# Reading the Interface Between a Minibinder and a Histidine Kinase

The target, a histidine kinase from Pseudomonadota, or possibly one domain of it: MRASDFRSFHEASKRSGVILSFGGDLSENILFSLGEVLKLRMRHEETDAAVAKRVFSIFVEQAQNVIRYSADKVAPAEPPGPARVSAGMIAVGTEAGRFFVVCGNEVGKTEVPRLRERLDEIATLSSDELKKVYREKLRQPPDEGSLGGSIGLIEIARRSSAPVEYDFQDLGAERSLFCLKAFI

The starting minibinder, 68 residues long: SNEEHYLAVFKFYAKFFMKEQGLKVPKEIKIKKSLTKEELMDLAYDFKEAFFENDDKKSLKILKKVVA

The two are predicted to dock like this:
């Protein structure tokens, strides 16, 4: 990495108010450590305890989504070489007086219409409707082709203070970048 | 699956709550085998809600029902 590239990365992070970021293969042990760091950073920011727990909840849900997508990531074109593909990044920051949690990961291009449909459907639901759907999905057997794989997205939407923002960018070669941003 | 995701979230909160309370944090959260899947999901839901409400007494009570 050249110094100019790092400077660009660093300045973009500062402009976005980022207080914690992680890129790479996210594991349960790493998630726990990141959670501890996030707690410390929010104490240094003198964050209200109730706000801090809400940030924490959304961070955990988004991180679990990244972990799940990393487990389902597209294999490299050339096995048996190192197969590890860093598919995600998660960041926490502040924007316009609110905390945000943003994640980005690569998904299969064929997954994009379904993810968009799920997110659009979730966006039509009230807080009360989201709570009901969340509880119903917990009790149902595994579901195919519906909101069945979306319980983390439903919880993120339910816990957010504003509509969840999402975007997809075509990367070519059967891949798309999925970006999800939630506000507290 | 939704269940796997949900349980991973519950186990994270359980560990983090235990650390906040100054309790011993196990390497792995083990679930009581006497619980049905439905009972577990309901208790895990209630634990998360109590955690959000900062109800430490209720959170601990529920955790004792779930963790082996």
């Amino acid at each position: 990495m050249r110094a100019s590239d790092f400077r660009s990365f660093h300045e973009a992070s500062k402009r976005s108010g980022v207080i914690l970021s992680f890129g790479g293969d996210l594991s349960e042990n790493i998630l726990f450590s990141l959670g501890e760091v996030l707690k410390l950073r929010m104490r240094h920011e003198e964050t209200d305890a109730a706000v801090a727990k809400r940030v924490f909840s959304i961070f955990v849900e988004q991180a679990q989504n990244v972990i799940r997508y990393s487990a389902d990531k597209v294999a490299p074109a050339e096995p048996p070489g190192p197969a590890r593909v860093s598919a995600g990044m998660i960041a926490v920051g502040t924007e316009a007086g609110r905390f945000f949690v943003v994640c980005g990961n690569e998904v299969g291009k064929t997954e994009v219409p379904r993810l968009r449909e799920r997110l659009d459907e979730i966006a039509t639901l009230s807080s009360d409707e989201l709570k009901k759907v969340y509880r119903e999905k917990l009790r149902q057997p595994p579901d195919e082709g519906s909101l069945g794989g979306s319980i983390g997205l439903i919880e993120i939407a339910r816990r957010s203070s504003a509509p969840v923002e999402y975007d997809f960018q075509d990367l070519g070669a059967e891949r798309s970048l999925f970006c999800l941003k939630a506000f507290i | 699956s939704n269940e796997e995701h949900y349980l991973a979230v519950f186990k994270f909160y359980a560990k983090f709550f235990m650390k906040e309370q100054g309790l011993k944090v196990p390497k792995e959260i083990k679930i009581k085998k006497s619980l049905t899947k439905e009972e577990l999901m309901d208790l895990a839901y209630d634990f998360k809600e109590a955690f959000f409400e900062n109800d430490d007494k209720k959170s601990l009570k529920i955790l004792k029902k779930v963790v082996a």

The site is almost entirely helical. The target offers nonpolar surface at Leu31, Phe32, Phe56, Val60, Tyr134 and Ile151, among charged residues such as Lys53, Glu61, Arg135 and Arg159. The binder meets it mainly with its first two helices.

Every structure and outcome here is a prediction, with no measured affinity behind it. Each trial mutates the current lead, the best binder so far, and is judged against it. Only improvements are carried forward.

## The second helix

Q: Is the interaction likely to be reinforced by changing lysine 48 to tyrosine and phenylalanine 51 to aspartate?

A: No, it is predicted to be left as is. Position 48 gives up salt bridges to target Glu61 and Glu155, while Asp51 gains one to target Lys53. The two effects may cancel.

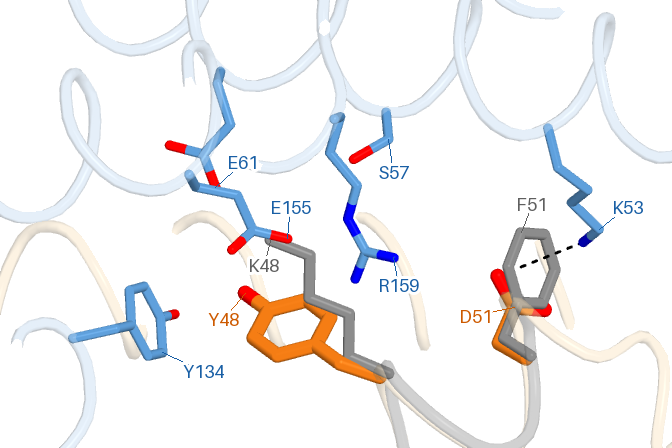
Lysine 48 to tyrosine and phenylalanine 51 to aspartate, old side chains gray and new ones orange, with target Lys53, Glu61 and Glu155 in blue. In every panel, a dashed line is a polar contact in that particular model; the text follows the consensus of the predictions, so the two can differ.

Q: If we change tyrosine 45 to phenylalanine, does the binder lose grip?

A: No, its predicted grip tightens, and this becomes the current lead. The ring still rests against target Tyr134 and Arg135 and now also meets Lys131. Shedding the hydroxyl may suit the nonpolar stems of those basic side chains, though contacts also shift along the binder's first helix.

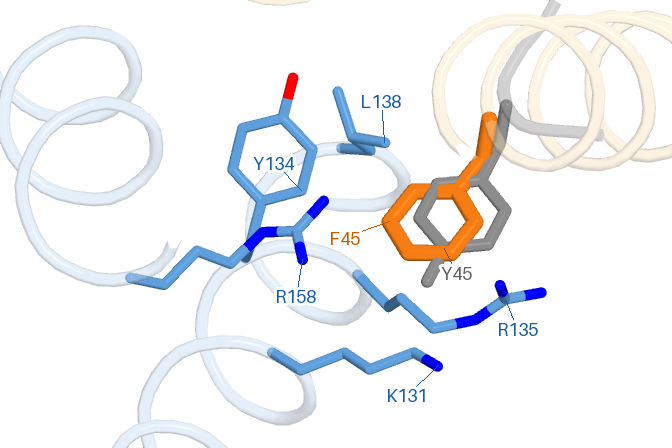
Tyrosine 45 to phenylalanine, with target Lys131, Tyr134 and Arg135.

## Around target Arg68 and Lys53

Q: Would histidine 5 to tyrosine, in the first helix, make binding worse or better?

A: Neither, by prediction. Both rings lie against target Gln64 and Arg68, and tyrosine's added contact with Ile151 brings no evident benefit.

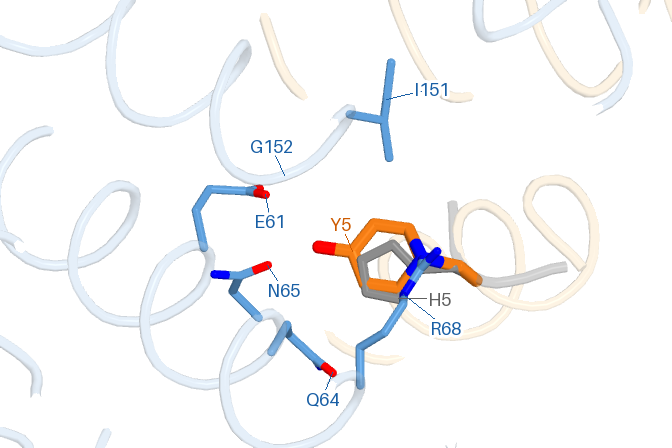
Histidine 5 to tyrosine, with target Gln64, Arg68 and Ile151.

Q: How is binding affected by aspartate 56 to serine, in the third helix?

A: Negatively, as modelled. Aspartate forms a salt bridge with target Lys53, whereas the short, neutral serine finds no lasting partner. Losing that charge pair probably matters, although binder Tyr13 also loses hydrogen bonds.

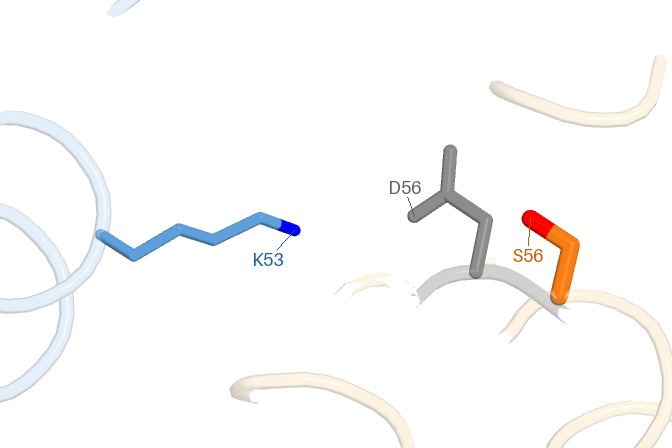
Aspartate 56 to serine, with target Lys53.

Q: What does glutamate 20 to tyrosine, in the first helix, do to recognition of the target?

A: Predicted recognition looks essentially the same. Salt bridges to target Lys39 and Lys53 give way to ring packing against both lysines, which may compensate.

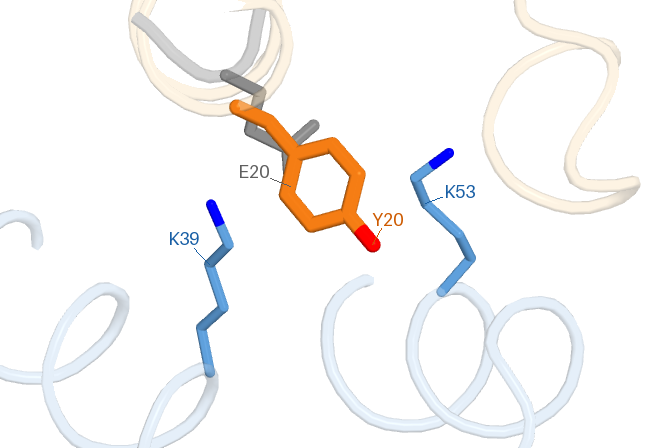
Glutamate 20 to tyrosine, with target Lys39 and Lys53.

## Across both contact helices

Q: If we swap phenylalanine 12 to glutamine and phenylalanine 52 to tryptophan, does the binder hold on any differently?

A: Yes, it is predicted to hold on better, and both mutations enter the current lead. On the first helix, Gln12 keeps contact with target Leu31 and Val60, leaves Phe32, and hydrogen-bonds to Glu28. On the second, the larger Trp52 adds packing against target Ile58 and a backbone hydrogen bond to Arg54. This trial cannot divide the credit.

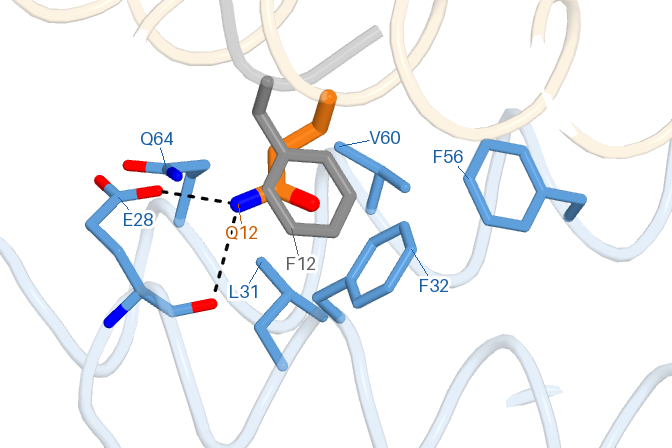
Phenylalanine 12 to glutamine, with target Glu28, Leu31, Phe32 and Val60.

Q: Is histidine 5 to phenylalanine likely to reinforce the interaction?

A: No, the computed interaction is left much as it was. Phenylalanine extends packing to target Asn65 and Gly152 but cannot make histidine's hydrogen bonds to Glu61 and Tyr69, apparently an even trade.

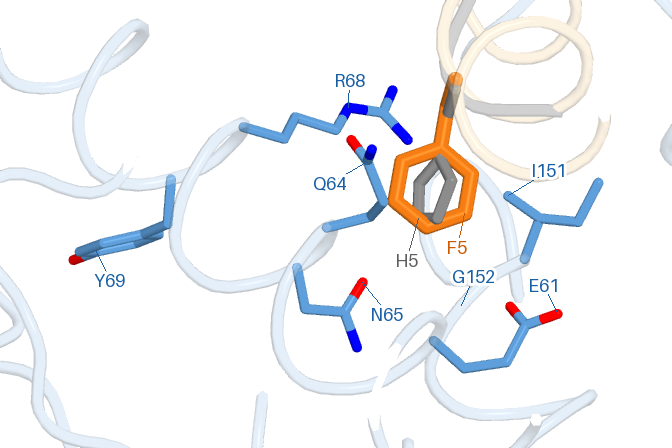
Histidine 5 to phenylalanine, with target Glu61, Asn65, Tyr69 and Gly152.

Q: With tyrosine 6 to methionine and tryptophan 52 to phenylalanine, would the binder lose grip?

A: No, its expected grip stays the same. Position 6, in the first helix, loses target Ile151 but keeps Tyr134 and Leu138. Position 52 loses target Ile58 and the hydrogen bond to Arg54, suggesting that tryptophan's extra contacts are dispensable.

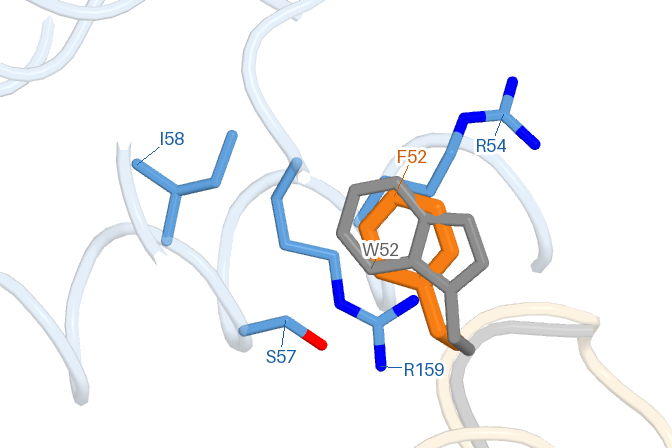
Tryptophan 52 to phenylalanine, with target Arg54, Ser57, Ile58 and Arg159.

Q: Would glutamate 4 to tyrosine, early in the first helix, make a worse binder or a better one?

A: Neither, in the model. Salt bridges to target Arg68 and Arg84 vanish, and tyrosine makes no stable contact. Such pairs may add little when water competes for them.

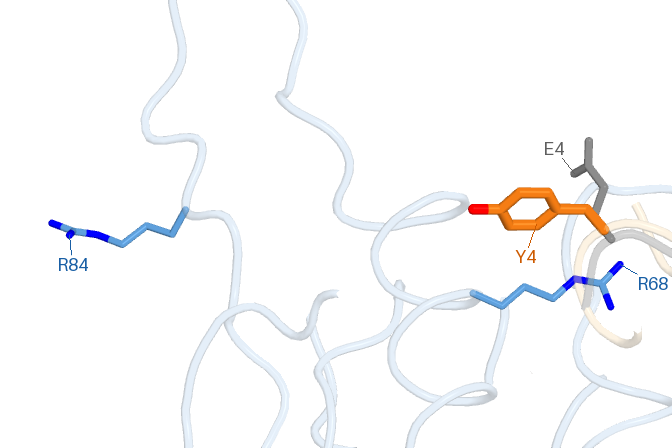
Glutamate 4 to tyrosine, with target Arg68 and Arg84.

Q: How is binding affected by tryptophan 52 to arginine?

A: Predicted binding hardly moves. Arginine still lies against target Ser57 and Arg159, but loses Arg54 and Ile58 and brings a like charge near Arg159. The contacts do not explain this tolerance.

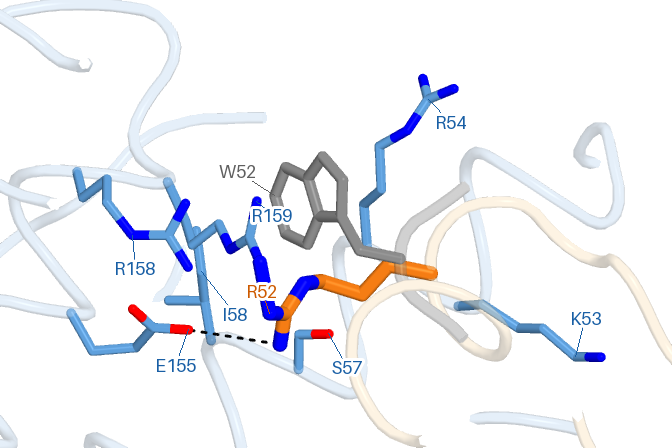
Tryptophan 52 to arginine, with target Arg54, Ser57, Ile58 and Arg159.

Q: What happens to recognition with glutamate 4 to tryptophan and glutamate 38 to valine?

A: Computed recognition is essentially unchanged. Trp4 finds no steady partner in place of target Arg68 and Arg84. Val38, on the second helix, only grazes target Arg139, where glutamate made a salt bridge. Neither acid seems essential.

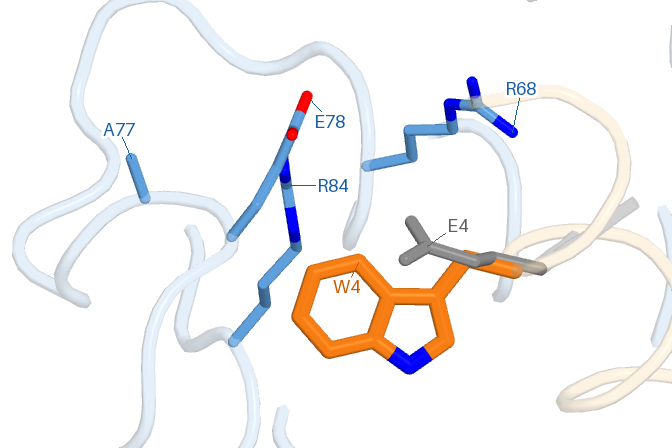
Glutamate 4 to tryptophan, with target Arg68 and Arg84.

## The target helix bearing Ser57

Q: If we swap tyrosine 13 to glutamine, in the first helix, does the binder's hold change?

A: Yes, it holds on better in the prediction and becomes the current lead. Glutamine keeps the hydrogen bond to target Ser57 while giving up the ring's packing against Ser57 and Val60. Perhaps the ring is too bulky here, though the contacts alone do not show why.

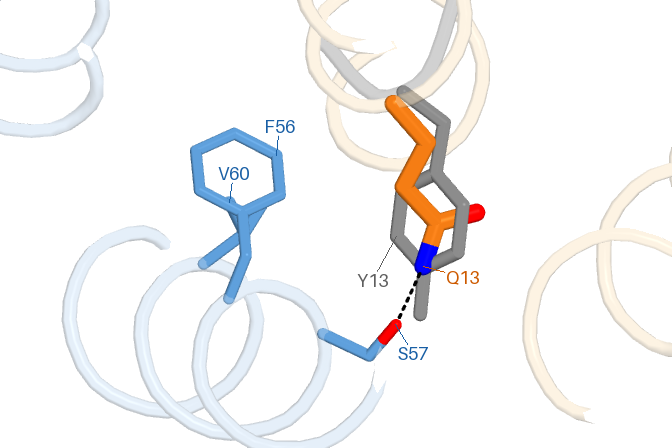
Tyrosine 13 to glutamine, with target Phe56, Ser57 and Val60.

Q: Are lysine 48 to leucine and asparagine 54 to glutamate likely to reinforce the interaction?

A: No, they are predicted to undermine it. Leu48 cannot form lysine's salt bridges to target Glu61 and Glu155. Glu54, in the loop after the second helix, loses the hydrogen bond to target Lys53. Either could be responsible, and the earlier paired trial lost those same bridges without a net penalty.

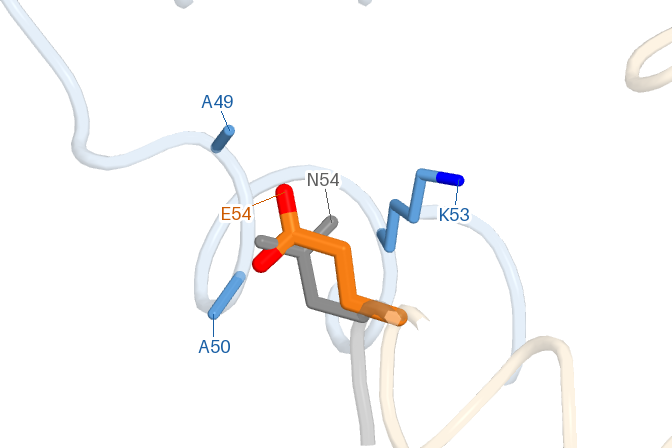
Asparagine 54 to glutamate, with target Ala49, Ala50 and Lys53.

## Along the first helix

Q: Would changing asparagine 2 to tryptophan loosen the binder's grip?

A: No, the modelled grip stays the same. Asparagine hydrogen-bonds to the backbone of target Gly149 and Ile151. Tryptophan instead bonds to the backbone of target Pro141 and spreads over Lys137, Leu138 and Pro142, seemingly an equivalent anchor.

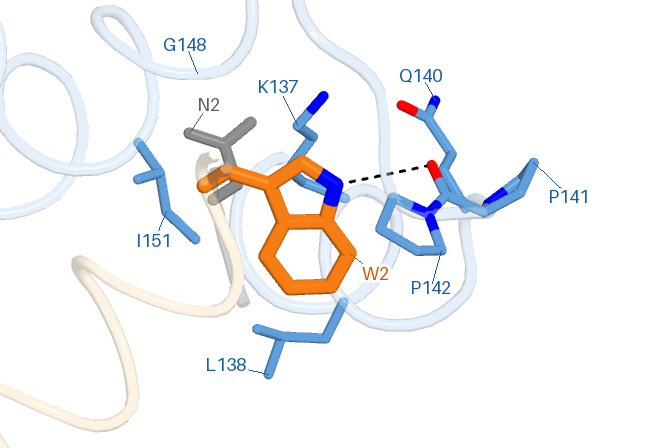
Asparagine 2 to tryptophan, with target Lys137, Leu138, Pro141, Pro142 and Ile151.

Q: Would tyrosine 6 to methionine, on its own, make binding worse or better?

A: Neither is predicted. Both side chains touch target Tyr134, Leu138 and Ile151, so a flexible nonpolar chain appears to serve as well as a ring.

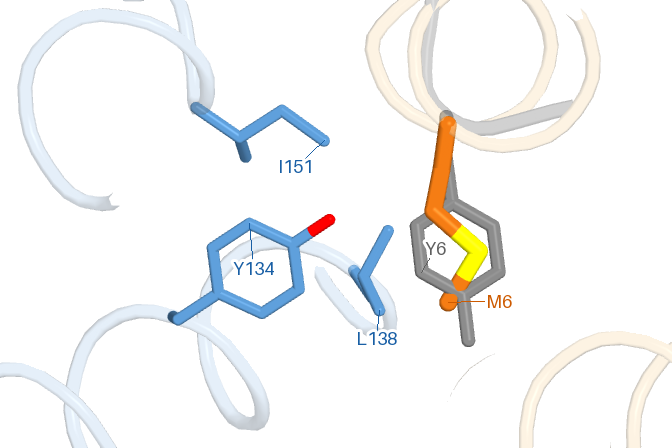
Tyrosine 6 to methionine, with target Tyr134, Leu138 and Ile151.

Q: How is binding affected by glutamine 13 to valine?

A: As computed, it isn't, really. Valine loses the hydrogen bond to target Ser57 and only brushes Phe56. This suggests that the earlier gain comes more from removing tyrosine than from glutamine's hydrogen bond.

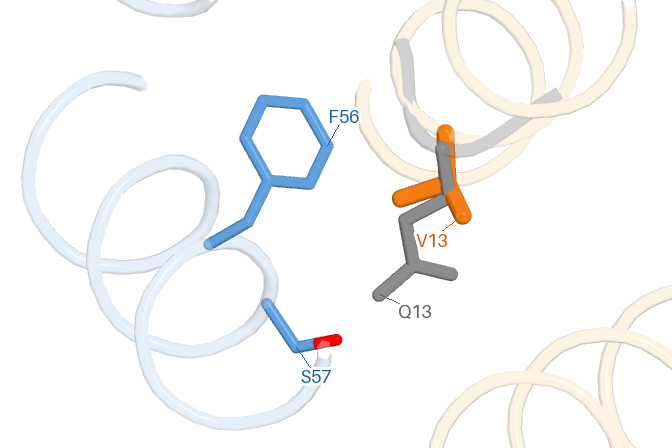
Glutamine 13 to valine, with target Phe56 and Ser57.

## Acids facing target arginines

Q: What is the effect on recognition of aspartate 42 to glycine, in the second helix?

A: Predicted recognition looks much the same. Salt bridges to target Arg135 and Arg139 disappear with nothing in their place, and glycine generally destabilises helices. The contacts leave this result unexplained.

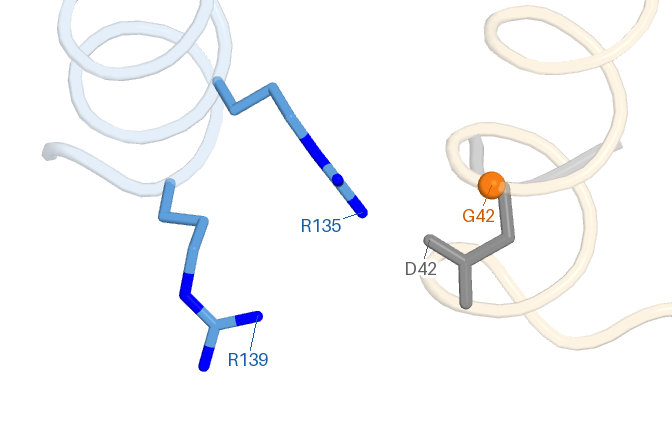
Aspartate 42 to glycine, with target Arg135 and Arg139.

Q: If we swap glutamate 4 to aspartate, does the binder hold on any differently?

A: Not really; the expected hold is as before. The shorter acid trades a salt bridge with target Arg68 for a backbone hydrogen bond, consistent with this position's tolerance of other changes.

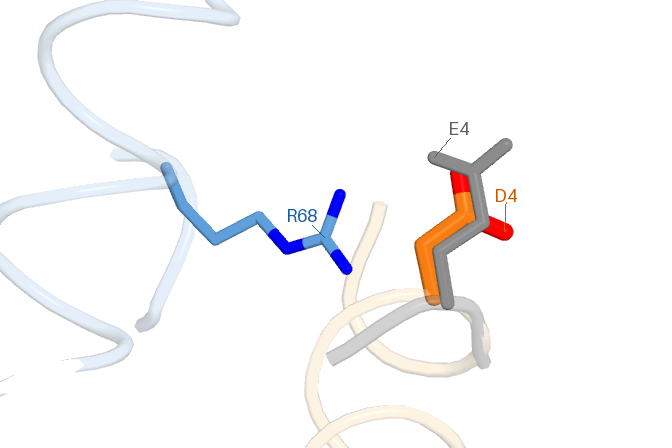
Glutamate 4 to aspartate, with target Arg68.

## The whole interface

The best design overall: SNEEHYLAVFKQQAKFFMKEQGLKVPKEIKIKKSLTKEELMDLAFDFKEAFWENDDKKSLKILKKVVA

It carries tyrosine 45 to phenylalanine, phenylalanine 12 to glutamine, phenylalanine 52 to tryptophan and tyrosine 13 to glutamine. It is predicted to bind far better than the start, with a confidently modelled interface.

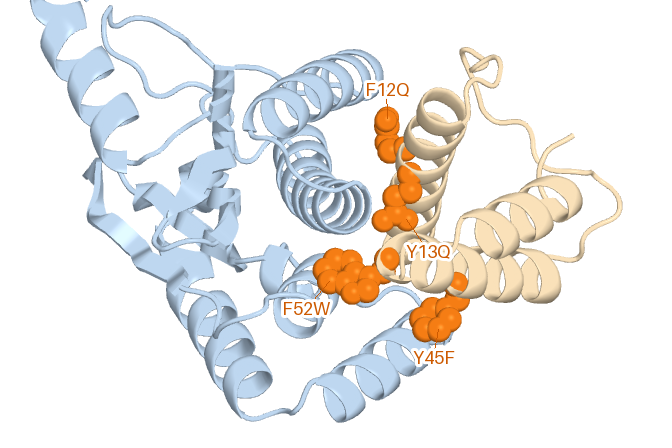
The final complex, target pale blue and binder pale orange, with side chains that differ from the start as orange spheres.

What does this target want from a binder? The predictions favor phenylalanine over tyrosine at position 45, against target Lys131, Tyr134 and Arg135. At position 13 they favor something smaller than tyrosine, either glutamine or valine. They also favor binder Gln12 and Trp52 introduced together, although position 52 accepts arginine too.

Around target Lys53, they favor keeping binder Asp56 and avoiding serine there. They also argue against replacing binder Lys48 and Asn54 together with leucine and glutamate, which removes polar contacts to target Glu61, Glu155 and Lys53.

Binder positions 2, 5 and 6 accept other side chains that maintain packing, and the acids at 4, 20, 38 and 42 appear replaceable in the variants tried. Adding aromatic bulk at positions 2, 4, 5 or 20 brings no predicted gain.